The starting design is a 121-residue nanobody with no well-defined pose on its target, the nascent polypeptide-associated complex protein of Candidatus Marsarchaeota (possibly just one domain of it).

Target: MGIKIRESDLKKIMRQIGISSQETIEAEEVVIIGKQKKIHIKEPNVFKIVMQGQTLYQIIGGVEIEENTMIVNVNQDDVNFIASQAGVSEEIAKKVLMEEKGDVAKALIRLKGKSV

Starting nanobody: QVQLVESGGGLVQAGGSLRLSCAASGFTGFILLTHWYRQAPGKEREWVAAIAWVNGRTHYADSVKGRFTISRDNAKNTVYLQMNSLKPEDTAVYYCNVIQGPSPSDGYEYWGQGTQVTVSA

Predicted complex (target, then binder):
Amino acid sequence: MGIKIRESDLKKIMRQIGISSQETIEAEEVVIIGKQKKIHIKEPNVFKIVMQGQTLYQIIGGVEIEENTMIVNVNQDDVNFIASQAGVSEEIAKKVLMEEKGDVAKALIRLKGKSV
Amino acid sequence: QVQLVESGGGLVQAGGSLRLSCAASGFTGFILLTHWYRQAPGKEREWVAAIAWVNGRTHYADSVKGRFTISRDNAKNTVYLQMNSLKPEDTAVYYCNVIQGPSPSDGYEYWGQGTQVTVSA
């Protein structure tokens, strides 16, 4: 059974722990951009906590959606080659090459199969 | 639904040891502190120890310093009270108490049902 704590008592407790400030952040979404994945948290409860000169963010609740992110550096010479060979714009060639993780052969196969 | 369940109480001779556990479930917000309190028959409930969730910092009542150790196992969501060198005056019902910080707006205090510790001379 939960008992509501008086705000003044809660602030005293937080000071005793070493929390110098706490702020509720009105957030619609939190996005965490990682090296291999991107996490979206919709409608979270976000709290900023300052403790001994450090800032902490606590995220509670919300709906988490994870997606894999892939960082692919594509060679412009490869883009030009694909565009030329497949008869597509450089924008299309670059997009497909990035989706195929820089694999020129797979990008060409995909783009040439498209005309069939 | 939030629940706190204490266990590990019992009868022990003076000088002995006991380890109490407080298992927590159903929390949807941030746990700021876990406390142990105790209440001997005919006395008011008294604070014993605390552990802060964010940094593990501990505090103890003077009457138990050096004898009691509070700790937590984050993976099990459980807080422990290791009680060594027990004395008859440690006889009490021991209660787990959790302070949940604002989540999102209000803080709440939760109590367990208690576990009896009896220390015989």
């Amino acid at each position: 059974m939960g008992i509501k704590i008086r705000e003044s008592d809660l602030k005293k407790i937080m000071r005793q722990i070493g929390i110098s400030s706490q702020e509720t952040i009105e957030a619609e979404e939190v996005v965490i951009i990682g090296k291999q994945k991107k996490i979206h948290i919709k409608e979270p409860n976000v709290f900023k906590i300052v403790m001994q000169g450090q800032t902490l963010y606590q995220i509670i609740g919300g709906v988490e959606i994870e997606e894999n992110t892939m960082i692919v550096n594509v060679n412009q010479d490869d883009v030009n080659f694909i565009a030329s060979q497949a008869g597509v714009s450089e924008e299309i060639a670059k997009k497909v090459l990035m989706e195929e993780k820089g694999d020129v052969a797979k990008a060409l196969i995909r783009l040439k199969g498209k005309s069939v | 639904q939030v629940q706190l369940v204490e266990s590990g109480g019992g009868l022990v001779q003076a000088g002995g040891s006991l380890r109490l556990s407080c298992a927590a479930s159903g929390f949807t917000g941030f746990i700021l502190l876990t406390h142990w309190y105790r209440q001997a028959p005919g006395k008011e409930r008294e604070w014993v120890a605390a552990i802060a969730w964010v940094n593990g910092r501990t505090h103890y009542a003077d009457s138990v310093k050096g004898r009691f150790t509070i700790s937590r196992d984050n993976a099990k969501n459980t807080v422990y009270l290791q009680m060594n060198s027990l004395k008859p005056e440690d006889t009490a019902v021991y209660y787990c108490n959790v302070i949940q910080g604002p989540s999102p707006s209000d803080g709440y205090e939760y109590w367990g049902q208690g576990t009896q510790v009896t220390v015989s001379a």

All structures and binding changes here are computed, not observed. Residues are numbered sequentially along each chain, without an antibody scheme. Every swap is in the binder, and each mutant is built from and compared with the parent sequence, the best design so far.

## Mutant 1: F30S/N55T/R57H

Phe30 lies in CDR1, and Asn55 and Arg57 in CDR2; none has contacts that can be assigned. With F30S/N55T/R57H, the binder's predicted hold on the target is about unchanged. The mutant also lacks a reliable pose, so it says little about these positions. The parent sequence stays.

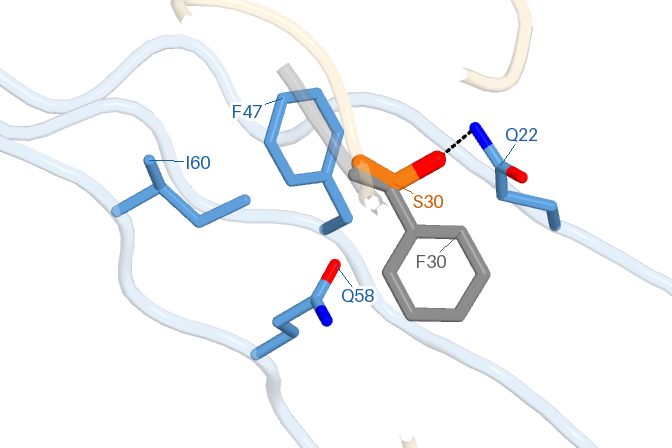
F30S in an overlay near target Gln22, Phe47 and Gln58, with the old side chain gray, the new one orange and target residues blue. Each close-up shows one of several predicted models, with close polar atoms joined by dashes; the discussion ignores those that don't recur across predictions.

## Mutant 2: V54L/P102L/P104R

Val54 in CDR2 and the CDR3 prolines 102 and 104 likewise have no known partners. The V54L/P102L/P104R mutant's predicted affinity rises above that of the parent sequence, and all three swaps carry forward.

A pose now emerges. Leu54 rests against target Ile19, Ile49 and Met51, Leu102 grazes target Thr24 and Phe47, and Arg104 hydrogen-bonds to the backbone of target Ser20. Leucine's longer reach may suit that greasy patch, and removing prolines may free CDR3, but these contributions cannot be separated.

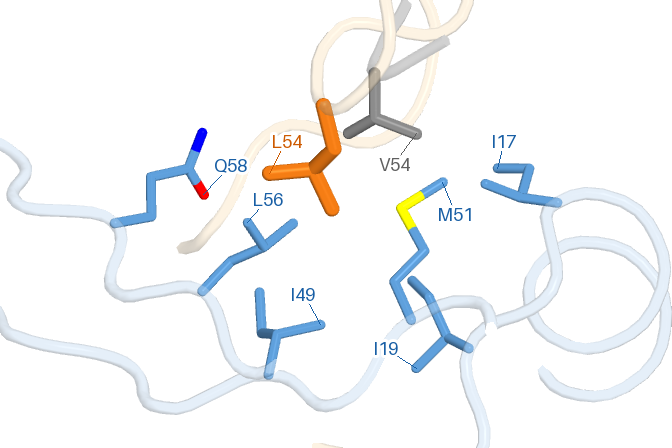
V54L with target Ile19, Ile49 and Met51.

## Mutant 3: L102K/R104P/G107D

Besides the Leu102 and Arg104 contacts just described, this set tests Gly107 in CDR3, which pairs backbone to backbone with target Ile5. Adding L102K/R104P/G107D is expected to make binding far weaker, and the swaps are dropped.

No dependable pose remains. Glycine fits tight spaces and unusual backbone angles, so aspartate may disturb the pairing, though the other swaps could contribute.

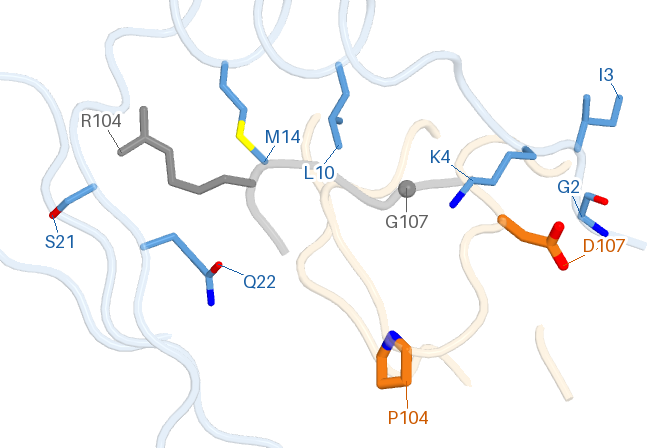
R104P and G107D in an overlay near target Ile3, Lys4 and Gln22.

## Mutant 4: F30Y/S105T/E109S

Phe30 sits against target Met14, Gln22, Phe47 and Ile49. In CDR3, Ser105 touches target Glu7, while Glu109 pairs with the backbone of target Ile3 and contacts Ile3 and Ile5. With F30Y/S105T/E109S applied, predicted binding is enhanced, giving a new parent sequence.

Tyr30 keeps the ring's contacts and adds a hydrogen bond to target Gln22. Thr105 still meets Glu7, and Ser109 retains the pairing and the Ile5 contact. The backbones of binder Thr28 and Leu102 gain hydrogen bonds to target Asn45 and Thr24, respectively. The benefit may be spread across these changes.

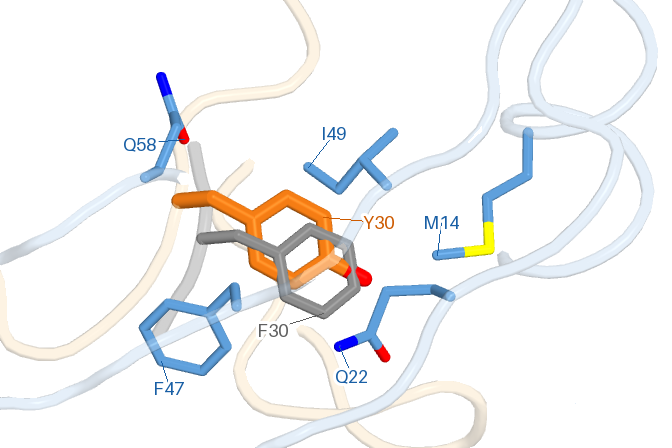
F30Y among target Met14, Gln22, Phe47 and Ile49.

## Mutant 5: G101A

Gly101 in CDR3 has no lasting contact with the target. For G101A, the prediction is that binding improves, and the swap is kept.

Ala101 brushes Leu10 and Met14 on the target's helix. Binder Arg104 now leans on target Gln22, while Tyr30 loses its hydrogen bond there and gains contact with target Gln58. The added methyl group probably fills a small gap or stiffens the loop.

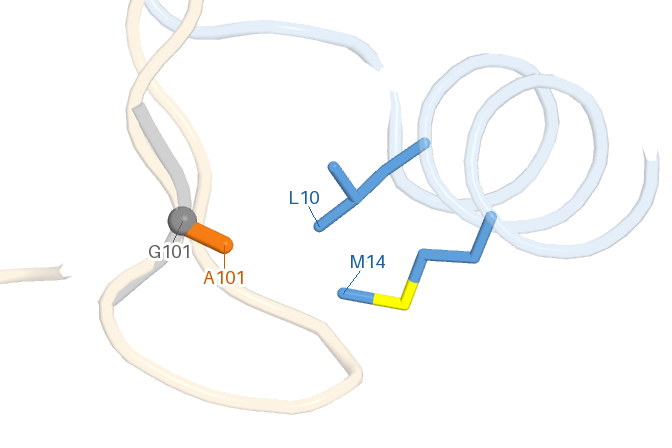
G101A beside target Leu10 and Met14.

## Mutant 6: I31K/L33F/R104P

In CDR1, Ile31 has no regular partner and Leu33 meets target Ile13 and Ile17. Arg104 lies against target Gln22 and bonds to it through its own backbone. With I31K/L33F/R104P, the modelled hold is essentially unchanged, so the parent sequence stands.

Lys31 stays free, Phe33 adds target Gln16, and Pro104 keeps the packing but loses the hydrogen bond. Binder Asn55 trades target Met51 for a bond to the Ile17 backbone. Gains and losses may cancel. Proline is tolerable at 104 here, which shifts suspicion in mutant 3 toward the other swaps.

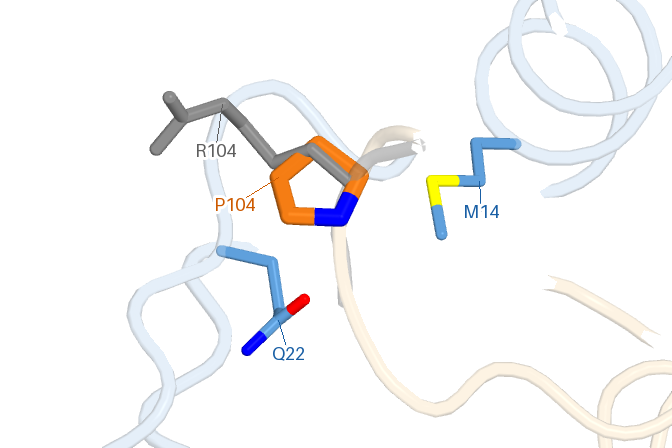
R104P near target Met14 and Gln22.

## Mutant 7: L32W/N55S/S103V

Leu32 in CDR1 nestles against target Ile13, Met14 and Ile17. Asn55 touches target Met51, and Ser103 in CDR3 skims target Leu10, Met14, Gln22 and Thr24. The L32W/N55S/S103V mutant's computed affinity sinks far below that of the parent sequence, which is retained.

The pose becomes undefined. Tryptophan may be too bulky for leucine's place on the helix, although neither accompanying swap is cleared.

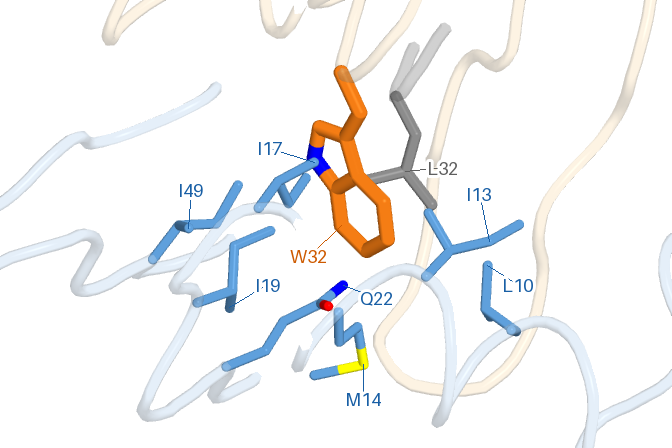
L32W near target Ile13, Met14 and Ile17.

## Mutant 8: N55R/G107Y/Y108Q

Asn55 contacts target Met51, Gly107 pairs with target Ile5, and Tyr108 in CDR3 lies along target Gly2, Ile3 and Lys4. Adding N55R/G107Y/Y108Q should, by prediction, make binding much weaker, and the set is discarded.

The binder has no settled placement. Crowding position 107 while removing the neighboring ring plausibly disrupts the grip on the target's N-terminus.

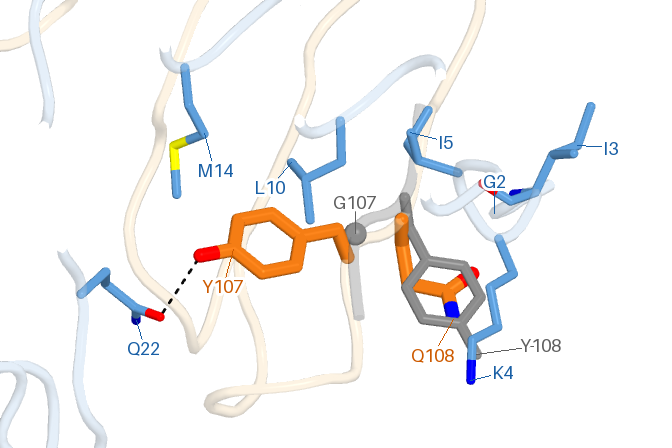
G107Y and Y108Q beside target residues Gly2 through Ile5.

## Mutant 9: G29A/Y30V/G107L

In CDR1, Gly29 lightly touches target Phe47 and Ile60, and Tyr30 covers target Gln22, Phe47, Ile49 and Gln58. Gly107 supplies the Ile5 pairing. With G29A/Y30V/G107L applied, modelled binding is sharply reduced, and nothing is kept.

No contacts can be trusted. Valine probably cannot span the strand surface that a ring covers, but the loss of either glycine could also be responsible.

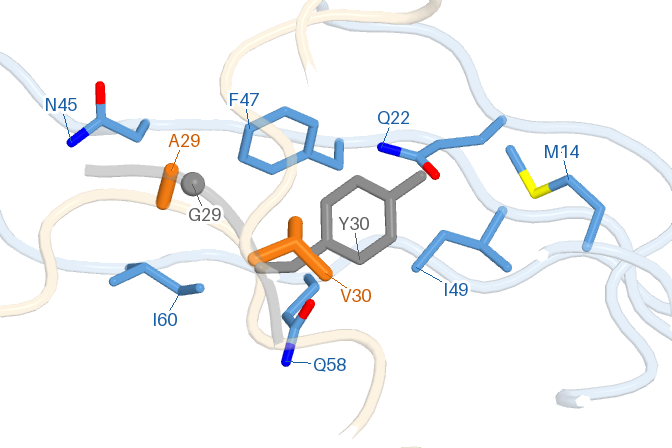
Y30V and G29A near target Gln22, Phe47, Ile49 and Ile60.

## Mutant 10: A52V

Ala52 in CDR2 rests on target Ile17. The forecast for A52V is that binding worsens, so alanine stays.

Val52 still touches Ile17, but binder Leu33 loses target Ile13, and Leu102 loses its backbone bond to target Thr24. Valine branches right beside the backbone and may nudge the binder out of position. Added hydrophobicity need not improve fit.

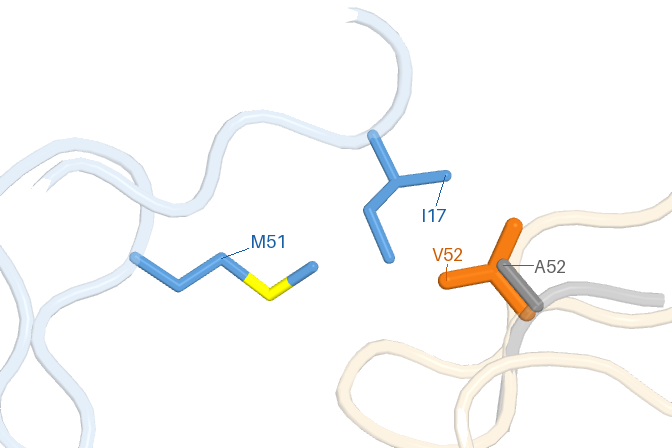
A52V with target Ile17 and Met51.

## Mutant 11: Y30A/L102P/S103T

Tyr30 covers the target's strands, Leu102 bonds through its backbone to target Thr24, and Ser103 makes glancing contacts nearby. With Y30A/L102P/S103T, the predicted hold loosens greatly, and the parent sequence remains.

The pose is lost. Alanine removes the ring, while proline restricts the backbone and has no amide hydrogen to donate. Either could matter, as could threonine's branching.

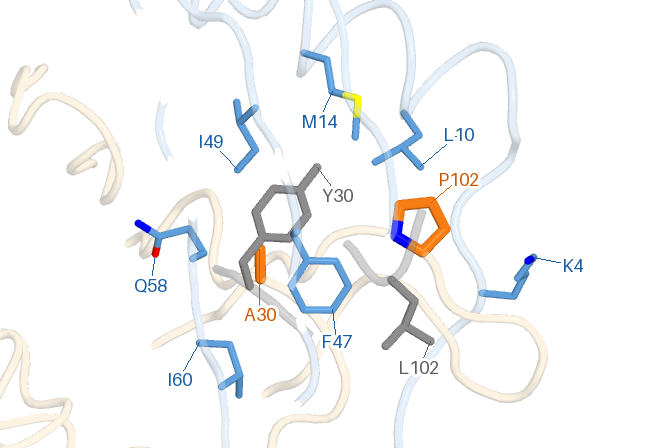
Y30A and L102P in an overlay near target Met14, Phe47 and Ile49.

## Mutant 12: D106L

Asp106 in CDR3 forms a salt bridge with target Lys4. The D106L mutant's expected affinity stays about level with the parent sequence, and the swap is not adopted.

Leu106 lies against Lys4 instead. Contact with lysine's hydrocarbon stem may compensate for the lost charge pair, or the salt bridge may contribute little.

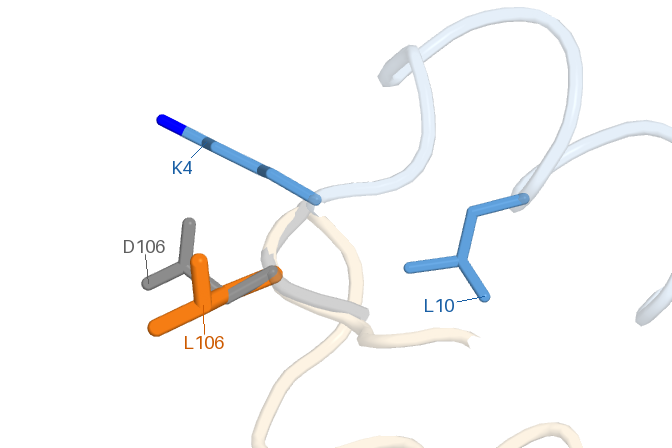
D106L with target Lys4 and Leu10.

## Mutant 13: R57M/Y108F/Y110D

Arg57 has no persistent target contact. Tyr108 lines target Gly2, Ile3 and Lys4, and Tyr110 in CDR3 covers target Met1 and Gly2. Adding R57M/Y108F/Y110D is predicted to make little difference to binding, so the parent sequence is unchanged.

Met57 remains unengaged, and Phe108 contacts target Met1, Gly2 and Lys4. Asp110 and binder Asn55 bond to the backbones of target Gly2 and Ile17, respectively. The hydroxyl at 108 appears dispensable, and a polar contact may replace packing at 110.

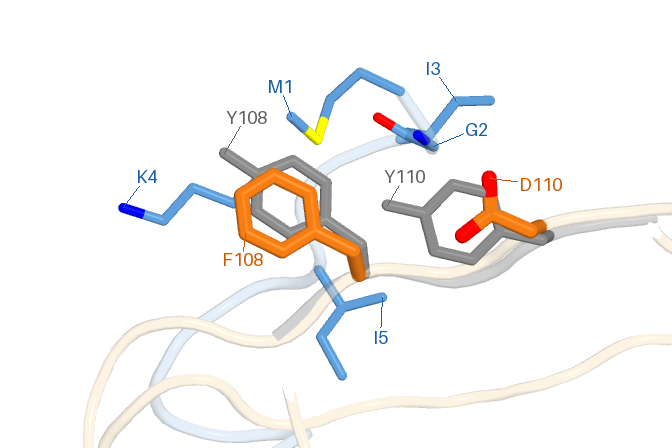
Y108F and Y110D along target residues Met1 through Ile5.

## Mutant 14: T28L/S103H/T105Y

Thr28 in CDR1 bonds through its backbone to target Asn45, Ser103 skims target Leu10, Met14, Gln22 and Thr24, and Thr105 touches target Glu7. With T28L/S103H/T105Y applied, computed binding is reduced, and the swaps are left behind.

Leu28 keeps its bond, His103 presses on Thr24, Tyr105 extends to target Lys11 and Met14, and binder Leu54 gains target Leu56. However, Leu102 and Arg104 lose their backbone bonds, and Arg104 leaves Gln22. The larger rings may displace CDR3, costing more than the new packing earns.

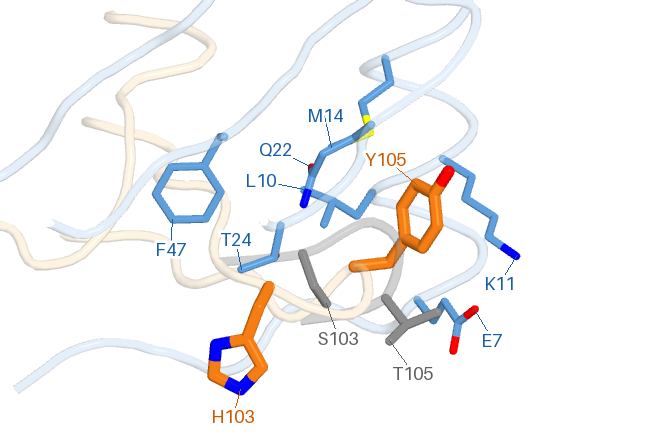
T105Y and S103H near target Glu7, Lys11, Met14 and Thr24.

## Mutant 15: A52E/S103D

Ala52 sits on target Ile17, and Ser103 has the same light contacts as before. For A52E/S103D, the prediction is that binding holds roughly steady, and neither swap is taken up.

Both new residues keep the old contacts, and binder Arg57 gains a bond to the backbone of target Gln16. Since glutamate is accommodated at 52, valine's difficulty was probably its branched shape more than its size.

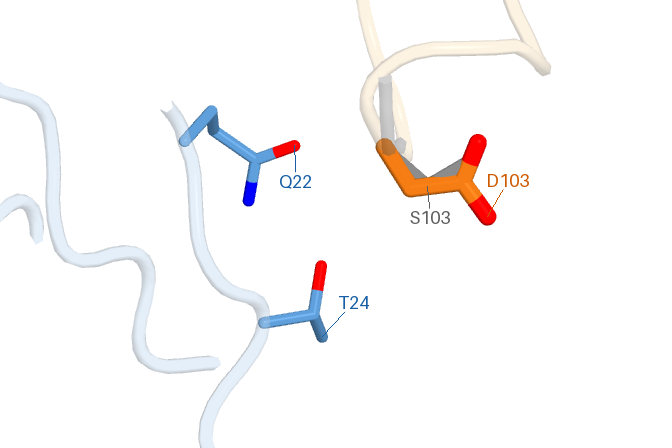
S103D beside target Gln22 and Thr24.

## Mutant 16: L54V/G107R/Y108Q

Leu54 contacts target Ile19, Ile49, Met51 and Gln58, while Gly107 and Tyr108 hold the target's N-terminal segment. With L54V/G107R/Y108Q, the modelled hold loosens drastically, and the set is rejected.

No clear pose survives. Shortening residue 54 and altering both CDR3 positions may weaken two anchors at once.

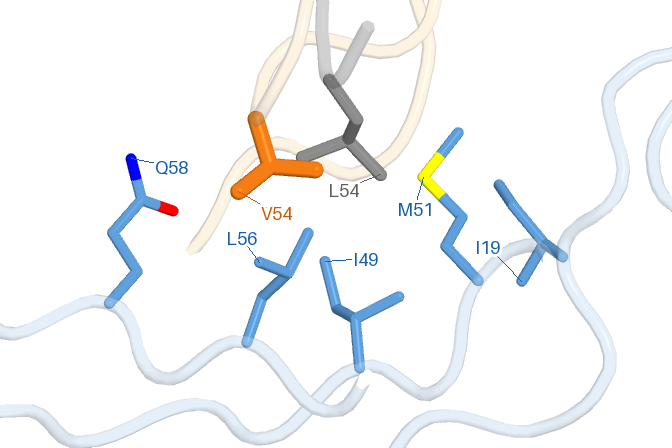
L54V near target Ile19, Ile49, Met51 and Gln58.

## Mutant 17: I31K/Q100E

Neither Ile31 in CDR1 nor Gln100 in CDR3 consistently touches the target. The I31K/Q100E mutant's predicted affinity rises above that of the parent sequence, and both swaps carry forward.

Lys31 and Glu100 make no regular target contacts either, so the contacts do not explain the gain. The charges might influence loop shape or longer-range electrostatics.

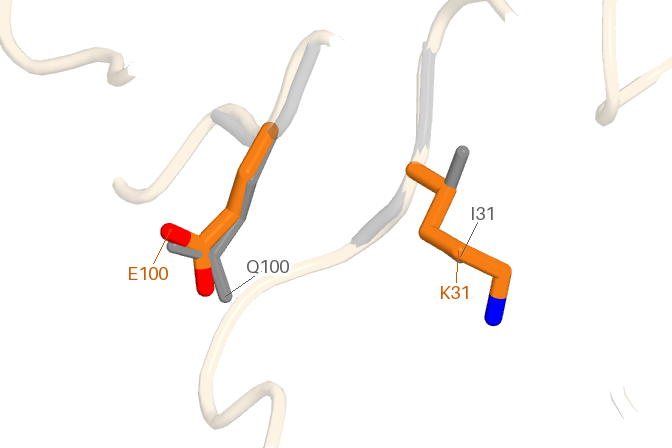
I31K and Q100E, with no target residue close enough to be drawn.

## Mutant 18: Y30N/L32R/Y108R

Tyr30 lies on the target's strands, Leu32 on its helix and Tyr108 along its N-terminus. Adding Y30N/L32R/Y108R is expected to make binding far weaker, and the parent sequence is kept.

The binder again has no definite pose. Polar or charged groups probably suit these largely nonpolar surfaces poorly, and Arg108 may also be repelled by target Lys4.

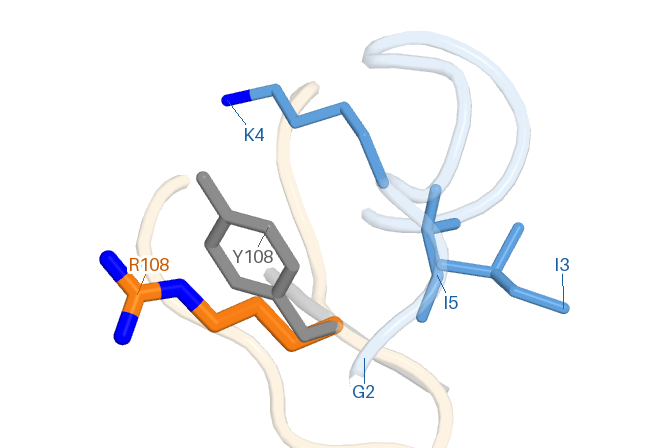
Y108R in an overlay beside target residues Gly2 through Ile5.

## What the predictions favor

The best design overall is mutant 17, which carries F30Y/I31K/V54L/Q100E/G101A/P102L/P104R/S105T/E109S. It has a well-defined modelled interface and is predicted to bind far better than the start.

Final nanobody: QVQLVESGGGLVQAGGSLRLSCAASGFTGYKLLTHWYRQAPGKEREWVAAIAWLNGRTHYADSVKGRFTISRDNAKNTVYLQMNSLKPEDTAVYYCNVIEALSRTDGYSYWGQGTQVTVSA

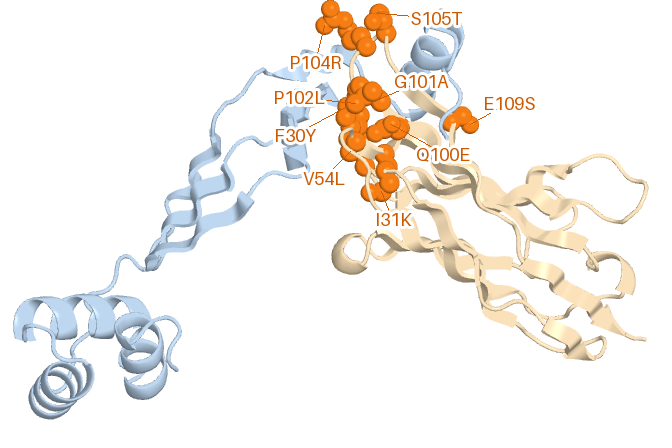
The final complex, with the target pale blue, the binder pale orange and side chains that differ from the start as orange spheres.

On the target's helix and strands, the predictions favor well-fitted, mostly hydrophobic side chains. An aromatic ring at binder position 30 covers target Phe47 and Ile49, and leucine at 54 meets target Ile19, Ile49 and Met51. Binder Leu32 and Leu33 lie on target Ile13 and Ile17. Alanine is preferred to glycine at 101 and to valine at 52.

Backbone hydrogen bonds carry much of the rest. Binder Gly107 and Ser109 pair with target Ile5 and Ile3, with a ring at 108 between them, while binder residues 102 and 104 bond to target Thr24 and Gln22. Positions 57, 106 and 110 look more permissive, and the Lys31/Glu100 pair is favored without direct contact.

The predictions argue against replacing Gly107, removing the rings at 30 or 108, putting bulk or charge at 32, and placing large rings at 103 and 105 together. These warnings come from combined swaps, so they mark risks without fixing blame on any one residue.